Swaps in a two-helix minibinder against a VRR-NUC domain protein

The starting design is an 86-residue minibinder that lays two helices across a VRR-NUC domain protein from environmental samples. All structures and binding changes here are computed, not measured.

Target sequence, possibly one domain of the protein: MRENFVEKKLKLAAESFRGVAIKFVSPSLTGVPDRIVILPKGKICFVELKAPRRKPSKMQRYVLRKLYRLGARVAVVDNVVTAKRLIEVLIR

Starting design: SEEEEEEKELVKDANKAFKKQEKNLKKLDKEDKKQIKENGEEDDEIEKQFKIVSKFVKENLKSAKKQFKKEMKKRRKKRKKKKKSS

Predicted complex (target, then binder):
């Protein structure tokens, strides 16, 4: 219930800046991240919406770290305030 | 329309960013392979982890491009339906 509400607010925030926030089915064995945000000017962020119930595994950390190293953004979002702030940071 | 132009620009810019990330992945893979050799980490486990992580990252990028393309196609169809009904 609350995860759906945070997801809706993330989508609305992204769309208010002419972008999208969509469900992402990660092909990794761990299923992380589970959302992708795409904003104008080529801004791309992989988002894990459900956190932090559990620390990422060693393999998950390596995958996320490499995504970060290649220039993608990676974020963990668990509330509306953080969702809006992520969008605001990404559009800069 | 203005919406159509904004969506075209979003897709164009995102595809360009994905291409840059794919290029960066090739560069990082080369650097990581070199570092493994220089560190004497050619052991089974470390090289195996490198290959798995690189595979997953590449698949994540490819899948992100595909799923984004699918979503923008859906939005284009919805816009045409809305235009037709007005």

On binder helix 1, L10 and F18 cover the target strand around I38, L25 and L28 meet target L70, and D29 and D32 form salt bridges with target K66. Helix 2 sets V53 and V57 against the target helix at V63 and K66, passes the target's F24–L29 loop, and reaches target V20 with F68. Each variant swaps binder residues in the template, the best design so far.

1. V53I, V57R and F68Y, all on helix 2, sharply reduce predicted binding. No reliable pose emerges. The template's two valines lie against target V63 and K66, so arginine at 57 may bring both crowding and charge repulsion, though the three effects cannot be separated.

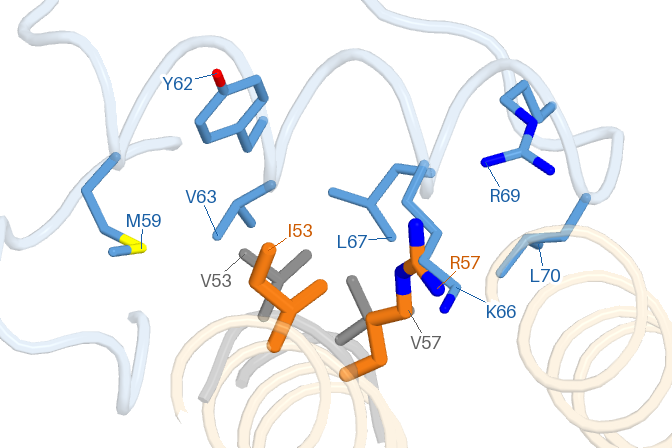
V53I and V57R laid onto the template's pose near target Y62, V63 and K66, with old side chains gray, new ones orange and target residues blue. In every panel, a dashed line is a polar contact in that particular model; the text follows the consensus of the predictions, so the two can differ.

2. Predicted affinity for the D32E, V57A variant goes far down, and its placement is uncertain. D32 on helix 1 normally pairs with target K66 and R69, and glutamate keeps the charge but changes the reach. Alanine at 57 offers target V63 less nonpolar surface. Either could be responsible.

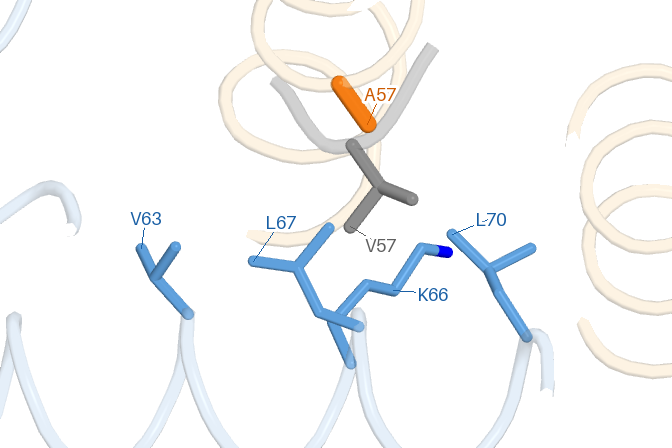
V57A beside target V63, K66, L67 and L70.

3. Per the model, binding after E6W, S63I and E71M moves downward. W6, early in helix 1, still rests on target R18. On helix 2, M71 shifts from target I22 to V20, and I63 only grazes the loop where serine met target F24 and P27. Binder A64, Q67 and R75 also lose packing, suggesting that this helix sits less snugly.

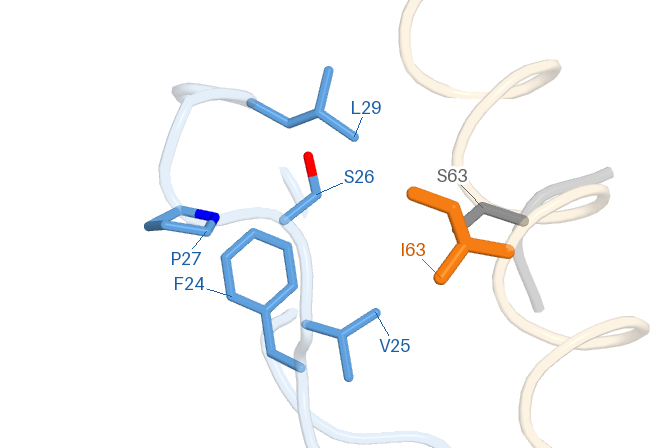
S63I at the target loop containing F24, V25, S26 and P27.

4. In the D13E, V57W, A64L variant, the modelled interaction is greatly weakened. The binder finds no convincing position. V57 faces target V63 and K66 in the template, and A64 faces target F24 and F46, so enlarging both may hold helix 2 off the surface.

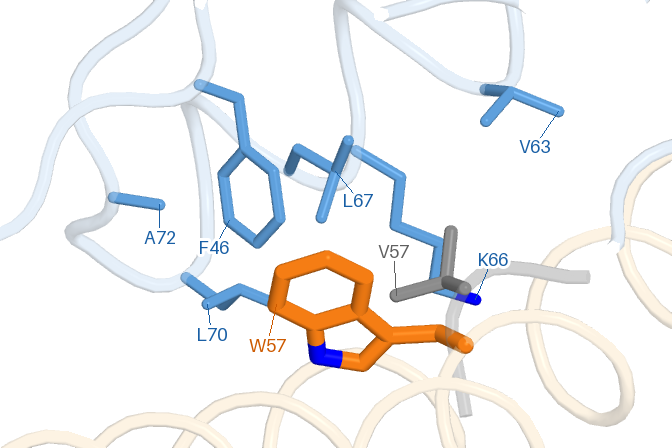
V57W laid onto the template's pose among target V63, K66, L67 and L70.

5. D13E, F50L and I52L do essentially nothing to predicted binding. The longer E13 stays on target K41 and adds a hydrogen bond to its backbone. On helix 2, L52 keeps target M59, while position 50 gives up a marginal contact. Binder N24 loses its hold on target L70, so gains and losses may cancel. The template is unchanged.

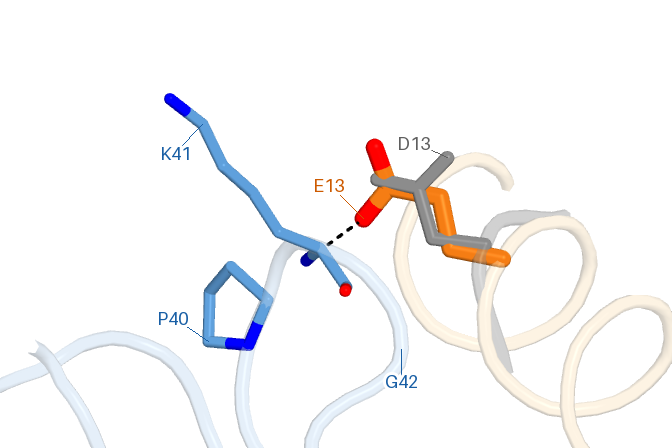
D13E next to target P40, K41 and G42.

6. With E31K and V57A, predicted affinity drops steeply. The model cannot place the binder reliably. E31 on helix 1 has no stable target contact to lose, and variant 2 shares V57A, so lost valine packing is the likeliest cause, although that swap is not tested alone.

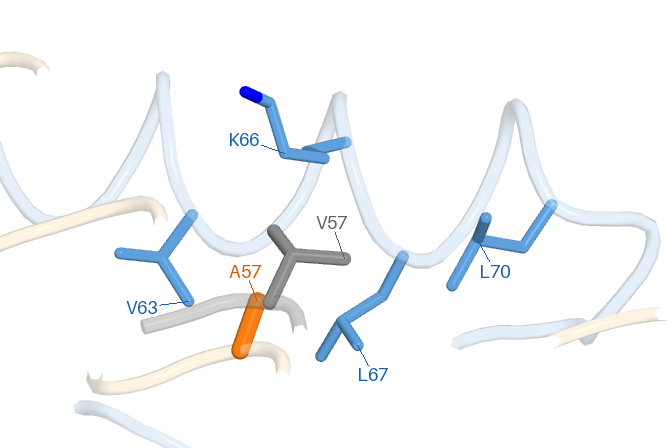
V57A facing the target helix at V63, K66 and L67.

7. After E6Q, F68Y and E71Q, computed binding moves far downward. Q6 gains a hydrogen bond to target R18, Y68 adds target I22 to its contacts with V20 and I38, and Q71 moves from target I22 to V20. Elsewhere, L10 loses target I38 and L39, and V57 loses target V63. A hydroxyl on this nonpolar patch may unsettle both helices.

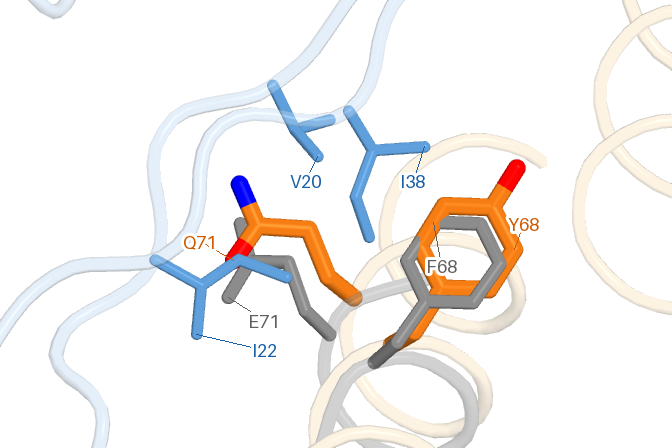
F68Y and E71Q over target V20, I22 and I38.

8. In the N24A, L61M variant, the predicted interaction is much weaker. A24 on helix 1 still touches target L70 but cannot make asparagine's hydrogen bond to its backbone. On helix 2, the flexible M61 only brushes target F46 and L70, where leucine packed, and A64 also loses target F46. Both the polar and nonpolar losses may matter.

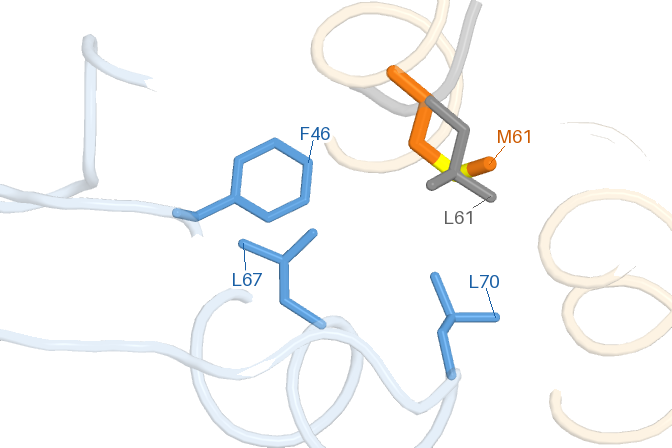
L61M near target F46, L67 and L70.

9. L28Y and E59Q greatly reduce expected binding, leaving no dependable pose. In the template, L28 lies against target R69 and L70, where a rigid ring may not fit. E59Q also removes a charge from helix 2 beside target P27, so the cause is unresolved.

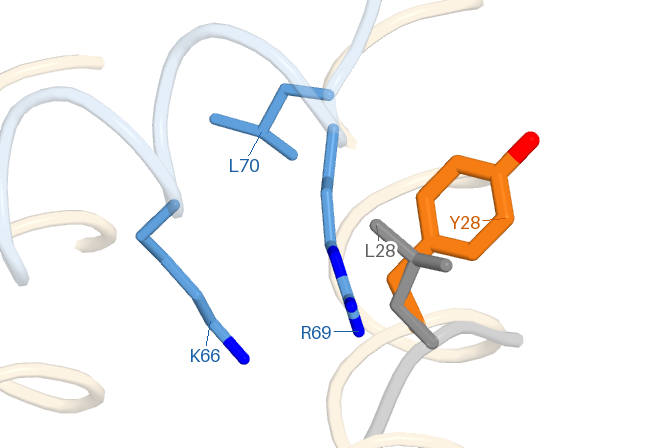
L28Y beside target K66, R69 and L70.

10. Predicted affinity for the L28F, E59V, S63G variant falls heavily, again without a trustworthy pose. A second aromatic at 28 fits the crowding idea, but both variants also replace E59. Glycine at 63 may additionally loosen helix 2 where serine met target F24 and P27.

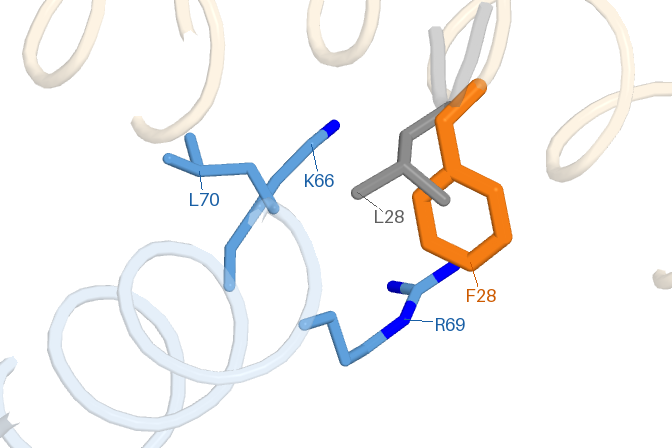
L28F laid onto the template's pose by target K66, R69 and L70.

11. Per the model, binding after Q49E, N60A and S63L moves upward. All three sit on helix 2. Q49 only skims target Y62, whereas E49 forms a salt bridge with target K58. A60 trades asparagine's loop contacts, including a hydrogen bond to target S26, for packing against target V32, and L63 covers target F24 and S26. The charge pair and nonpolar contacts plausibly outweigh the losses, which include binder L61's contact with target L70. This variant becomes the template.

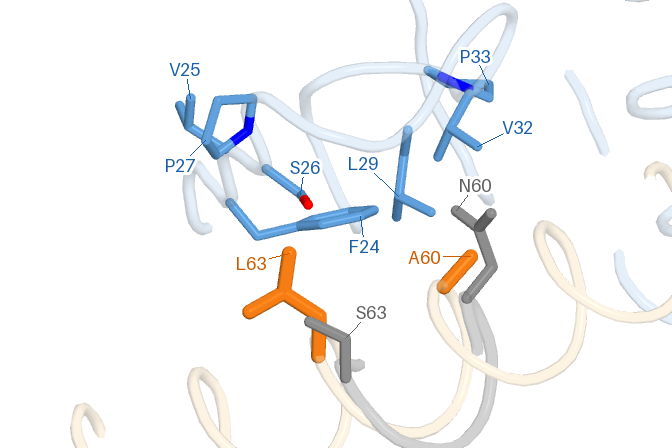
N60A and S63L by target F24, S26, P27 and V32.

12. In the F56A, A64G variant, the modelled interaction is strengthened. A56 keeps target V63 but gives up the ring's contacts with target L29 and T30. G64 loses target F46 and only grazes target F24 and I36. Meanwhile, binder E59 gains contact with target P27 and hydrogen bonds to target S28, suggesting that less bulk lets helix 2 settle against the loop. Both swaps join the template.

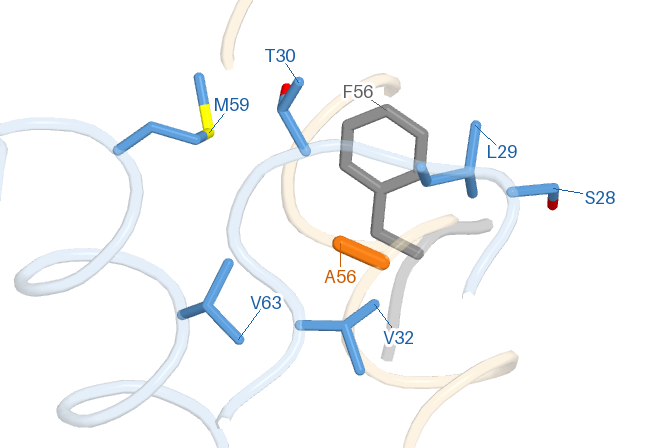
F56A amid target S28, L29, T30 and V63.

13. A17K, Q21L and I46V leave predicted binding about level. On helix 1, K17 retains target G42 and I44 and hydrogen-bonds to the backbone of target G71. L21 adds target L70 and G71 to glutamine's contact with A72. Position 46 stays off the interface. The extra contacts bring no evident benefit, and the swaps are not kept.

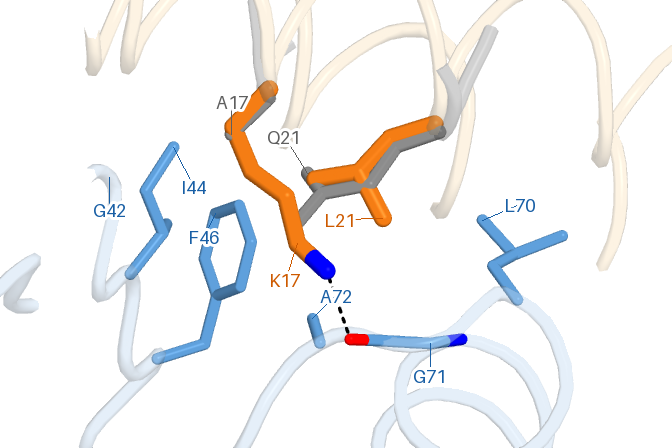
Q21L and A17K near target G42, I44, G71 and A72.

14. Predicted affinity for the Q21L, I46V, K84A variant stays about the same. L21 spreads from target A72 onto I44, L70 and G71, a patch suited to leucine, but binder A60 loses target L67, perhaps offsetting this. Neither helix 2 swap engages the target, and the template stands.

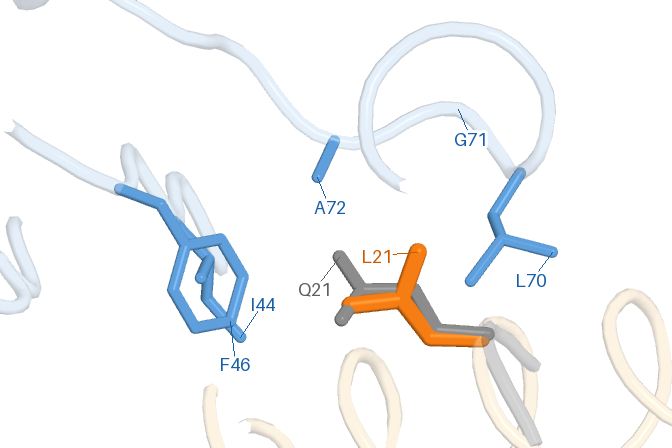
Q21L against target I44, L70, G71 and A72.

15. After E59L, A60L and F68Y, modelled binding moves sharply downward. Leucine cannot make E59's hydrogen bonds to target S28 and L29, and L59 disengages. The larger L60 leaves target F46 and L67, where alanine now sits, for target F24, V32 and P33. Y68 keeps its partners, but L10 and V57 lose packing, as in variant 7. Any of the three may contribute.

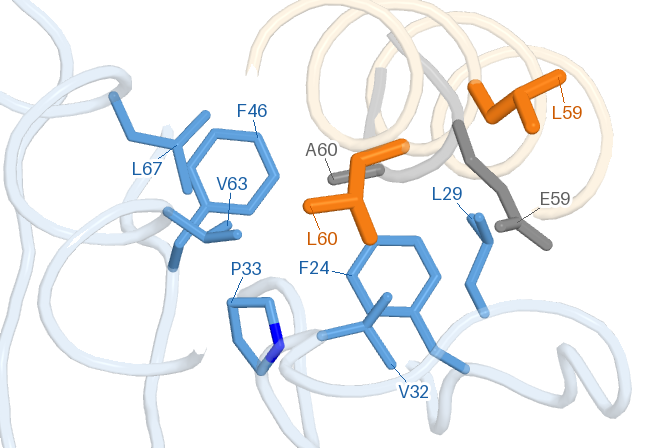
A60L and E59L among target F24, L29, V32, P33 and F46.

16. In the D13L, V53W, L61W variant, the predicted interaction is severely weakened, with no clear bound arrangement. The template's V53 nestles among target M59, Y62, V63 and K66, and L61 meets target F46, so tryptophans may overfill these sites. D13L also removes an acid beside target K41.

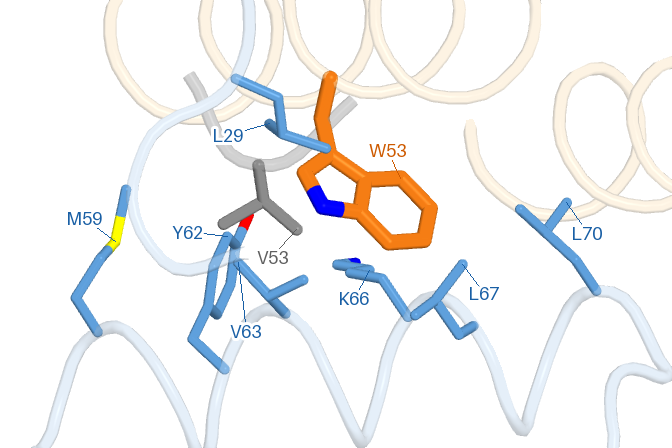
V53W beside target M59, Y62, V63 and K66.

17. Q21L and K55A have essentially no effect on computed binding. L21 again widens its contact around target A72, while A60 loses target L67. Position 55 on helix 2 only skims target L29 as either residue, which may explain its tolerance. Neither swap is carried forward.

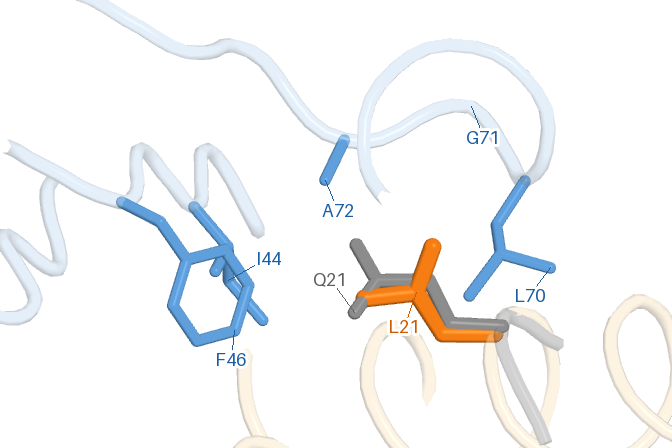
Q21L with target I44, F46, L70 and A72.

18. Predicted affinity for the A14L, Q21V variant goes far down, and the pose is unresolved. A14 on helix 1 lightly touches target I38, G42 and I44, perhaps with no room for leucine. Position 21 tolerates leucine, but valine branches closer to the backbone and suits helices less, so it may share the cost.

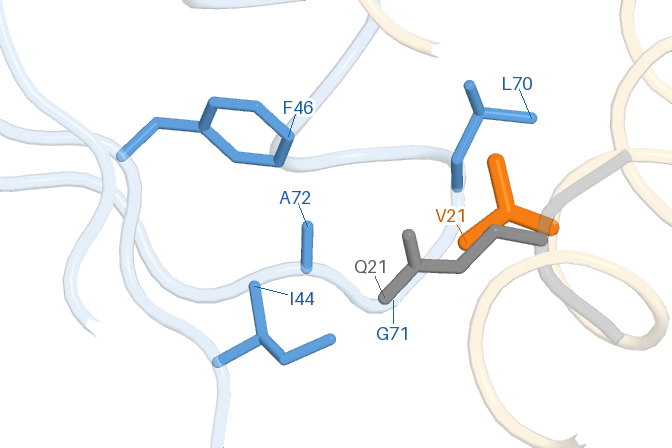
Q21V near target I44, L70, G71 and A72.

The best design overall is variant 12, which carries Q49E, F56A, N60A, S63L and A64G. It has a confidently modelled interface and is predicted to bind far better than the start.

Final design: SEEEEEEKELVKDANKAFKKQEKNLKKLDKEDKKQIKENGEEDDEIEKEFKIVSKAVKEALKLGKKQFKKEMKKRRKKRKKKKKSS

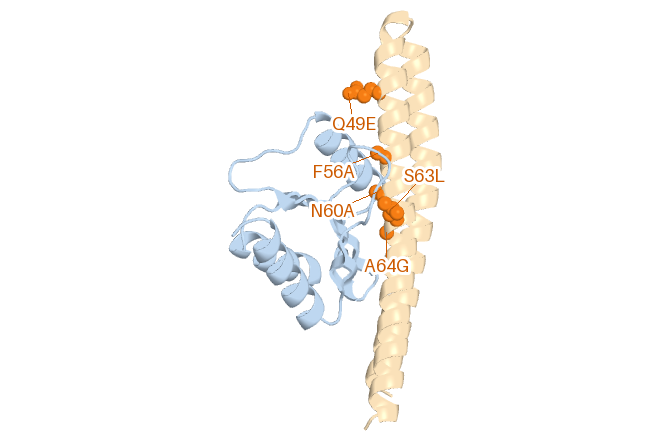
The final complex, with the target pale blue, the binder pale orange and side chains that differ from the start as orange spheres.

The predictions favor a nonpolar binder face of modest side chains bordered by charge pairs. L10, F18 and F68 cover the strands around target I38, L25 and L28 meet the target helix near R69 and L70, V53 and V57 sit on target V63, and L61 rests on target F46. Acids at binder 29, 32 and 49 complement target K66, R69 and K58, while N24 hydrogen-bonds to the target backbone. Beside the target loop, the favored combination is small residues at 56, 60 and 64, leucine at 63, and glutamate at 59 to bond with target S28.

The predictions disfavor variants that replace V57, put aromatics at 28, tryptophan at 53 or 61, or tyrosine at 68, or remove the hydrogen bonds of N24 or E59. These swaps all come in combinations, so their individual costs are inferred. Extra contact alone, as with leucine at 21, brings no predicted gain.